The target was a hemerythrin domain-containing protein from Clostridia.

Target sequence: MTIALLQKQHEQIHEIIQELLHVPQEKLEEKAFDISMKIGQLAGVLLFHLQSEDKFLYPNLMEHENSHIRSTAVAFTEEMGNLGEKFSAFKAKYMQPKNIKANPEKFRQDLGEIVAELKNRIEREEMELYPLLGK

Starting minibinder sequence: DDDEELSPEARELIREAKSILKRAIEGELSAEELKKEIDEFKEQGKNFHNPKVARIVKTFYQTFYGVLASLQQ

Co-folded model of the target and the binder:
Amino acid sequence: MTIALLQKQHEQIHEIIQELLHVPQEKLEEKAFDISMKIGQLAGVLLFHLQSEDKFLYPNLMEHENSHIRSTAVAFTEEMGNLGEKFSAFKAKYMQPKNIKANPEKFRQDLGEIVAELKNRIEREEMELYPLLGK
Amino acid sequence: DDDEELSPEARELIREAKSILKRAIEGELSAEELKKEIDEFKEQGKNFHNPKVARIVKTFYQTFYGVLASLQQ
């Protein structure tokens, strides 16, 4: 139940990311409002995902008898704080369509950077963090 | 867009949701006002059983809360 929910949220995050990446460069000004809305959707899914992890995943791992599992959970939480700050800055800038229109090339560069970090985090959660649940 | 399968009521709900989000993004709604609009949208959305509408409504829920979180910072 819990892992299936988290994995479905990961699938949706990937889906939103792909939609953002596939907007052609020449369409960025035209679609700036729609892009800002999609970024809002991404922010909402990430918010719900973090809440799901805090409720269903981390209590089990943080109270685990094995100290390596506890340390791994703590490390993932600390790294999420840093990624959260980076995403918050990205969101604050690009949920305003004017900032996409003003510099579409900068937007695409910033999008690529935050997407790379999100994809890496998701992969590590699935490969390193989620398998610890139930050990 | 595949609007041919949507009732006039569903299309109106979508138009209203887009209007709410536009106003919130443009700074015309406070976080409290947006939260009230979200609650009203949730009640209206309960009346739709079409799977395409349900997916669209879920997308708007996600978007609304993403925008709301930004207003509360």
């Amino acid at each position: 139940m819990t892992i299936a929910l988290l994995q479905k949220q990961h699938e949706q995050i990937h889906e939103i990311i792909q939609e953002l990446l596939h907007v052609p460069q020449e369409k960025l000004e035209e679609k700036a409002f729609d892009i800002s809305m999609k970024i809002g959707q991404l922010a909402g899914v990430l918010l719900f995902h973090l809440q799901s992890e805090d409720k269903f995943l981390y209590p089990n791992l943080m109270e685990h008898e094995n100290s390596h599992i506890r340390s791994t959970a703590v490390a993932f939480t600390e790294e999420m704080g840093n990624l959260g700050e980076k995403f918050s800055a990205f969101k604050a800038k690009y949920m305003q369509p004017k900032n996409i229109k003003a510099n579409p090339e900068k937007f695409r560069q910033d999008l690529g950077e935050i997407v790379a970090e999100l994809k890496n985090r998701i992969e590590r959660e699935e490969m390193e963090l989620y398998p610890l649940l139930g050990k | 867009d595949d609007d041919e399968e949507l009732s006039p009521e569903a299309r109106e709900l979508i138009r209203e949701a887009k209007s709410i989000l536009k106003r919130a993004i443009e700074g015309e709604l406070s976080a409290e006002e947006l939260k009230k609009e979200i609650d009203e949208f949730k009640e209206q959305g309960k009346n739709f059983h079409n799977p395409k509408v349900a997916r669209i409504v879920k997308t708007f829920y996600q978007t609304f809360y993403g925008v709301l979180a930004s207003l509360q910072q």

All structures and binding effects described here were predicted by computer, not measured in a lab.

## Design 1: K22→A

K22, in the binder's first helix, rested against the target's F33. Replacing it with alanine caused a large predicted loss, and the binder could no longer be placed on the target with confidence. Lysine offers a long hydrocarbon stem that can lie along an aromatic ring, plus a charged tip. Alanine removed both, and either could have mattered.

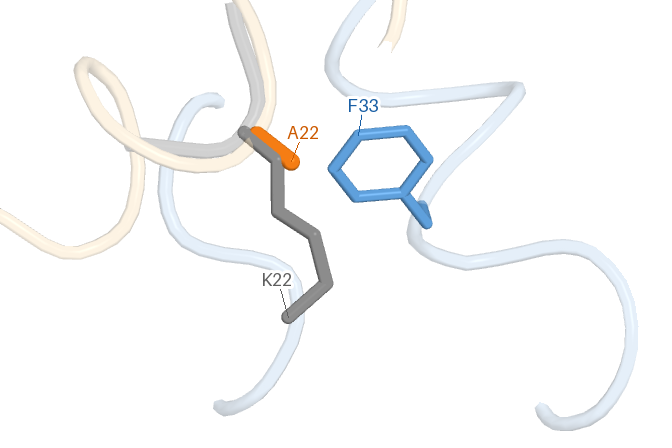
K22→A beside the target's F33, with the old side chain in gray, the new one in orange and target residues in blue. These views use one predicted model apiece and draw its polar contacts as dashes; the text goes by what most predictions agree on, which may be fewer bonds.

## Design 2: Q62→N

In the binder's third helix, Q62 hydrogen-bonded to the target's Q12 and Q41 and lay against V45 and F48. With asparagine there, computed binding went down sharply, and no reliable binding arrangement emerged. Asparagine has the same amide group but is one carbon shorter, so it probably could not reach the same partners from this point on the helix.

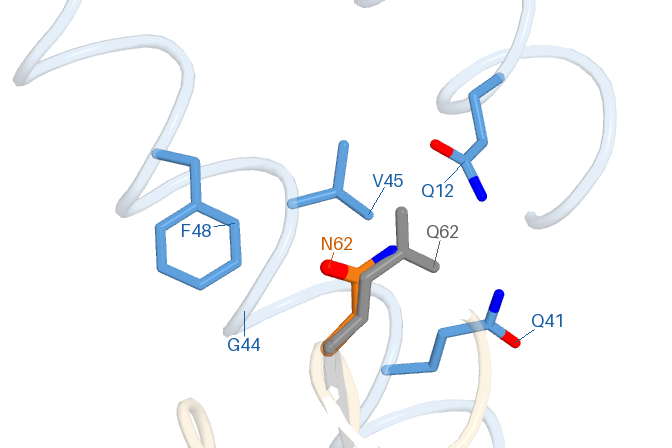
Q62→N overlaid on the earlier design's pose, with the target's Q12, Q41, G44, V45 and F48.

## Design 3: V67→F

V67, further along the third helix, touched the target's M95. The replacement was predicted to be neutral and was not kept. Phenylalanine retained M95 and also reached the target's M37 and G40. There was evidently room for a ring, but the contacts do not explain why the extra coverage brought no benefit.

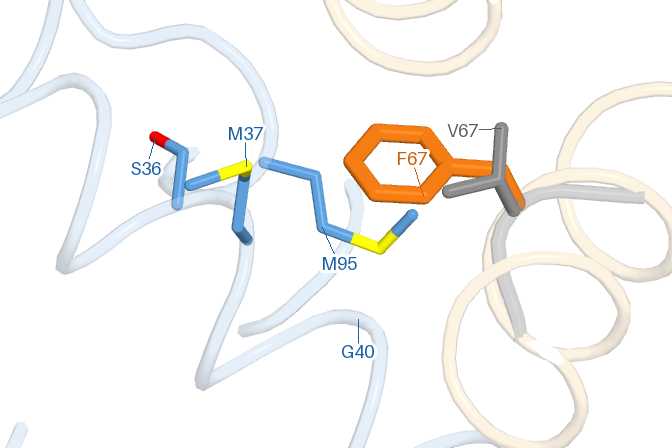
V67→F with the target's S36, M37, G40 and M95.

## Design 4: T59→S

The binder's T59, also in the third helix, leaned on the target's Q41. Serine left computed binding essentially unchanged, so threonine stayed. The smaller residue hydrogen-bonded to Q41 instead of packing against it, which suggests that one modest interaction made up for the other.

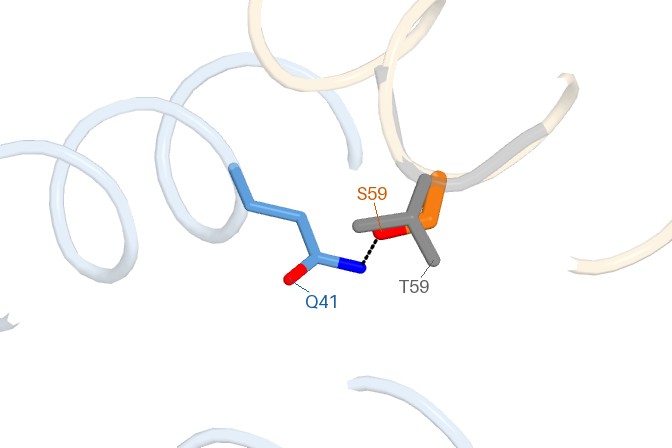
T59→S next to the target's Q41.

## Design 5: L21→I

L21 sat in the first helix, in contact with the target's M37. The modelled interface improved with isoleucine, and this became the best design so far.

I21 still touched M37. The visible differences were a helical turn away, where the binder's I25 lost its own contact with M37 and gained a backbone hydrogen bond to the target's Q96. Isoleucine branches closer to the backbone than leucine does, and that shape may have let the helix settle a little differently.

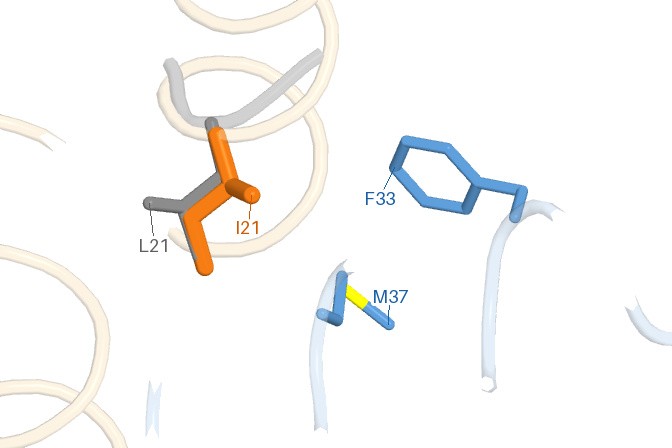
L21→I with the target's F33 and M37.

## Design 6: Q62→T

In the best design so far, now carrying I21, Q62 hydrogen-bonded to the target's Q12 and Q41 and made close contact with Q41 and V45. Threonine was predicted to be strongly deleterious.

T62 nestled against the target's G44, V45 and F48 but formed neither hydrogen bond, and the link from the binder's I25 backbone to Q96 disappeared too. Together with the asparagine result, this suggests that the position needed a polar group held at glutamine's full length. Nonpolar contact alone did not make up for it.

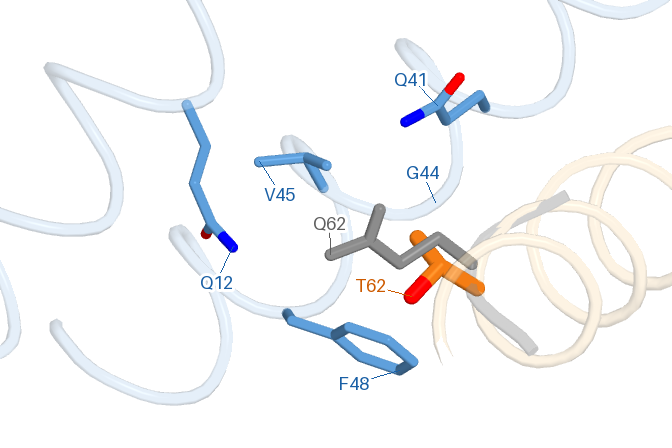
Q62→T with the target's Q12, Q41, G44, V45 and F48.

## Design 7: K22→L

This replacement put leucine where the binder's lysine had been lying against the target's F33. The modelled interface deteriorated severely, leaving the binder's position uncertain. Leucine is usually a good neighbour for an aromatic ring, so hydrophobic bulk was apparently not enough. Like alanine, it lacks lysine's reach and positive charge.

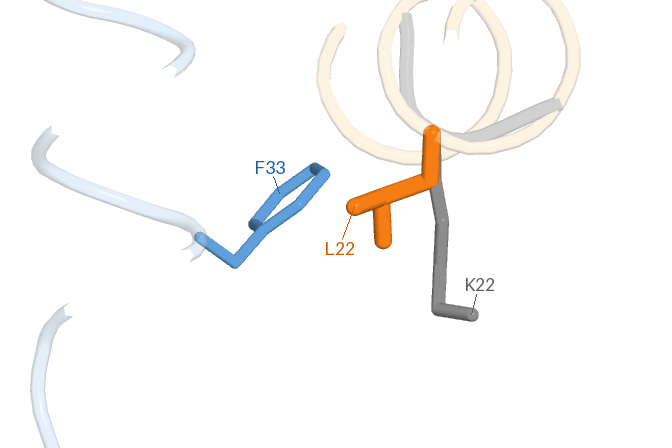
K22→L overlaid on the earlier design's pose, beside the target's F33.

## Design 8: K18→I

K18, one turn before K22 in the binder's first helix, only grazed the target's F33. Isoleucine produced a large predicted loss, with no convincing model of the complex. So faint a contact does not account for an effect of that size. The lysine's charge or flexibility may have mattered more than its direct contact suggested.

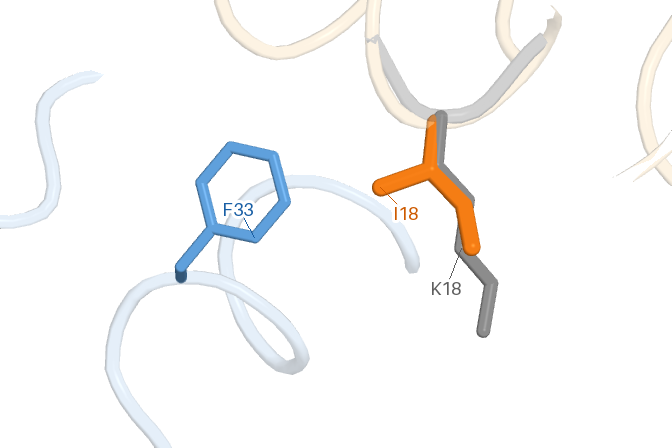
K18→I overlaid on the earlier design's pose, near the target's F33.

## Design 9: Y65→L

Y65, in the binder's third helix, packed against the target's F48. Computed binding went down when leucine took its place. L65 made no consistent contact with the target, and the hydrogen bond between the binder's I25 backbone and the target's Q96 was lost. The likely reason is that tyrosine's broad ring spanned a gap to F48 that the shorter leucine could not.

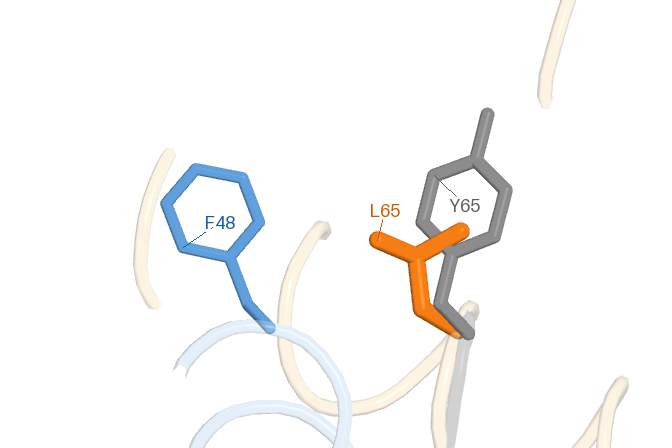
Y65→L beside the target's F48.

## Design 10: G66→S

The binder's G66, in the third helix, lightly brushed the target's G40, A43, G44 and M95. The replacement was predicted to be highly deleterious, and the binder had no well-defined placement afterwards. Glycines and alanines let helices approach one another very closely. With the binder's glycine facing such a patch, even serine's small side chain was probably enough to crowd the two backbones apart.

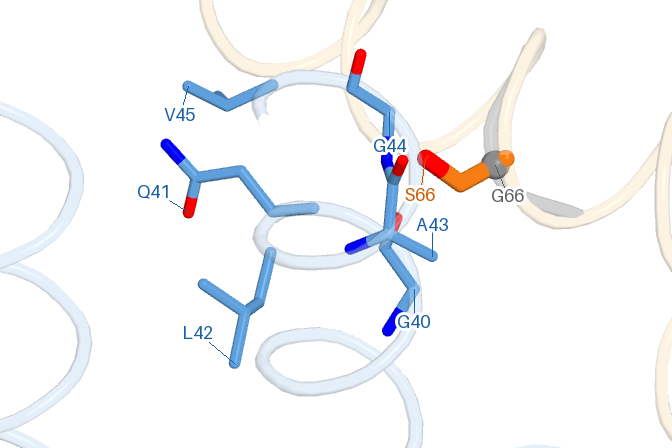
G66→S overlaid on the earlier design's pose, facing the target's G40 through V45.

## Design 11: T59→N

T59 was still resting on the target's Q41 when asparagine was tried there. The result was neither a predicted gain nor a loss, and it was not carried forward. N59 hydrogen-bonded to the target's Q12 instead. Since threonine, serine and asparagine fared alike, the position seemed to accept various small polar residues, each able to find a nearby glutamine.

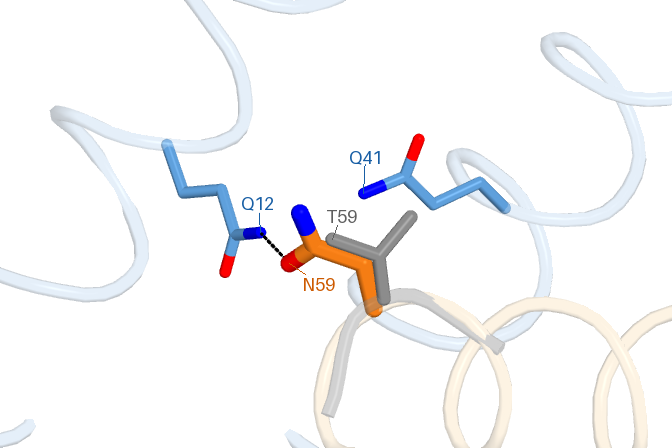
T59→N with the target's Q12 and Q41.

## Design 12: S70→N

Near the end of the binder's third helix, S70 had only a glancing contact with the target's K91 and M95. Asparagine was predicted to be beneficial, and it joined I21 in the best design so far.

N70 hydrogen-bonded to K91 and packed against M95, while the binder's last residue, Q73, also gained a hydrogen bond to K91. The longer side chain and its neutral amide, which can both donate and accept hydrogen bonds, probably engaged a surface that serine had scarcely reached.

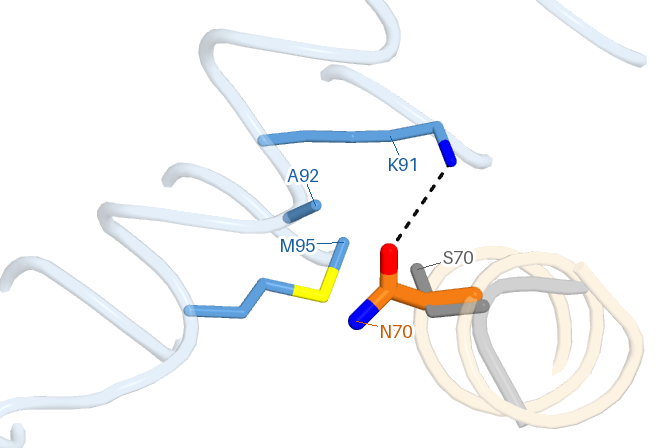
S70→N with the target's K91, A92 and M95.

## Design 13: K18→Q

In the updated model, the binder's K18 lay against the target's M37. Glutamine gave a predicted loss, so lysine was retained. Q18 had no lasting contact with the target. Both glutamine and isoleucine are shorter than lysine and uncharged, which points to length, charge or both as the useful feature here.

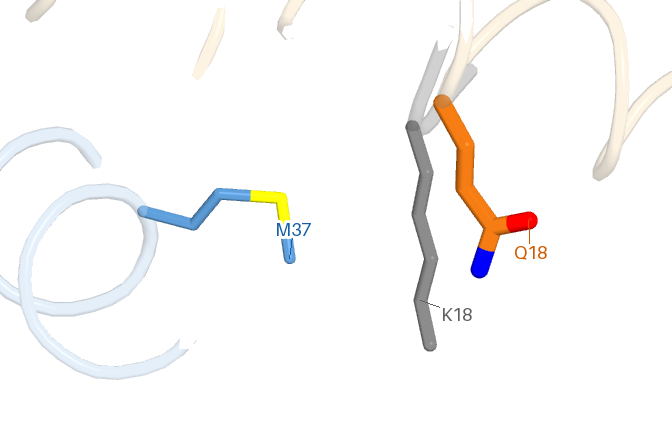
K18→Q near the target's M37.

## Design 14: T63→V

T63, in the binder's third helix, contacted the target's M37, G40 and Q41. Computed binding held about level with valine, and the replacement was set aside. V63 touched only Q41, and the binder's T59 lost its contact with that residue. Valine has nearly threonine's shape with a methyl in place of the hydroxyl, so the hydroxyl was probably not essential.

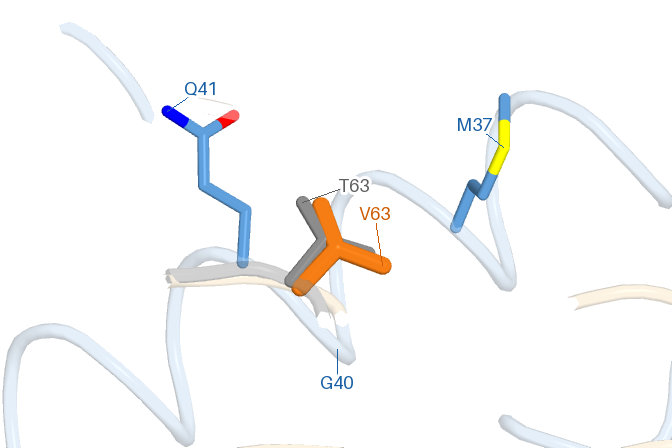
T63→V with the target's M37, G40 and Q41.

## Design 15: I25→F

At this stage the side chain of I25, in the binder's first helix, touched just the target's P97. Computed binding went up with phenylalanine, which was added to I21 and N70 to make a new best design so far.

F25 kept P97 and spread across the target's F33, S36, M37 and M95, and the binder's I21 now reached F33 as well. The ring appeared to fill a mostly hydrophobic patch that isoleucine had left open. Methionine's flexible side chain and proline's ring both make good partners for an aromatic face.

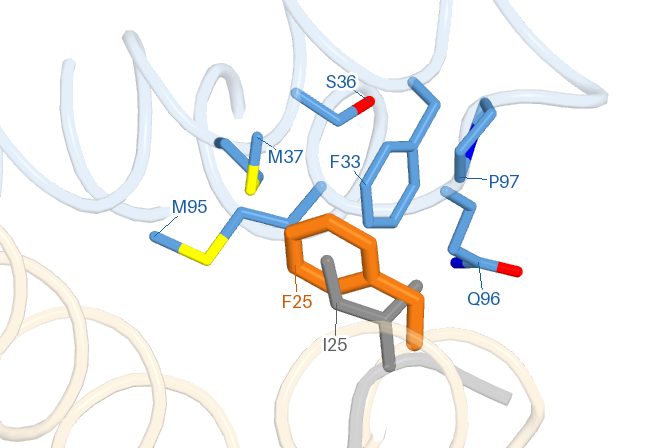
I25→F with the target's F33, S36, M37, M95, Q96 and P97.

## Design 16: K22→R

The binder's K22 was still in contact with the target's F33. Arginine was predicted to be neutral, so lysine remained. R22 lay against F33 just as lysine had. Set beside alanine and leucine, this suggests that a long, positively charged side chain suited the site, although these replacements could not separate length from charge.

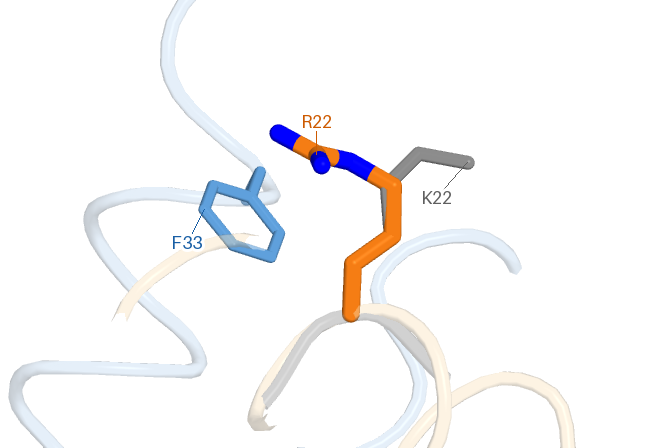
K22→R beside the target's F33.

## Design 17: N70→D

In the best design so far, N70 packed against the target's K91 and M95 and hydrogen-bonded to the backbone of A92. The modelled interface deteriorated with aspartate, and asparagine was kept.

D70 formed a salt bridge with K91 and still touched M95, but the bond to A92 was gone. Aspartate cannot donate a hydrogen bond to a backbone carbonyl as asparagine can, and its charge is costly to shield from water. The salt bridge apparently did not repay those costs.

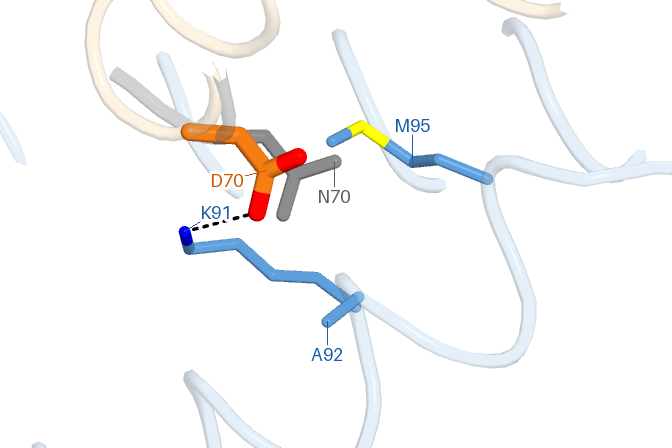
N70→D with the target's K91, A92 and M95.

## The resulting binder and the target's preferences

The best design overall was design 15, carrying L21→I/I25→F/S70→N. Its computed binding was far better than that of the starting binder, and its interface was modelled with confidence.

Final sequence: DDDEELSPEARELIREAKSIIKRAFEGELSAEELKKEIDEFKEQGKNFHNPKVARIVKTFYQTFYGVLANLQQ

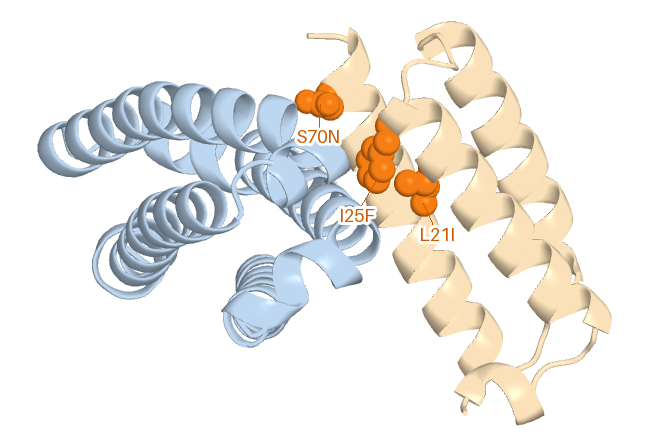
The whole final complex, with the target in pale blue, the binder in pale orange and the side chains that differ from the start as orange spheres.

On the binder's first helix, the predictions favored hydrophobic coverage of the target's F33, M37, M95 and P97, with isoleucine at 21 and an aromatic ring at 25. Next to these they favored long, positively charged residues: lysine at 18, and lysine or arginine at 22.

On the binder's third helix, they favored glutamine at 62 to reach the target's Q12 and Q41, tyrosine at 65 against F48, and glycine at 66 opposite G40 and G44. At 70 they favored a neutral amide that could meet K91, M95 and the A92 backbone, with the binder's Q73 adding hydrogen bonds to the target's S88 and K91. Binder positions 59, 63 and 67 tolerated the replacements tried, without a predicted gain.

The changes to avoid, by these predictions, were shorter uncharged residues at 18 and 22, a shorter side chain at 62, loss of the ring at 65, even a small side chain at 66, and a negative charge at 70.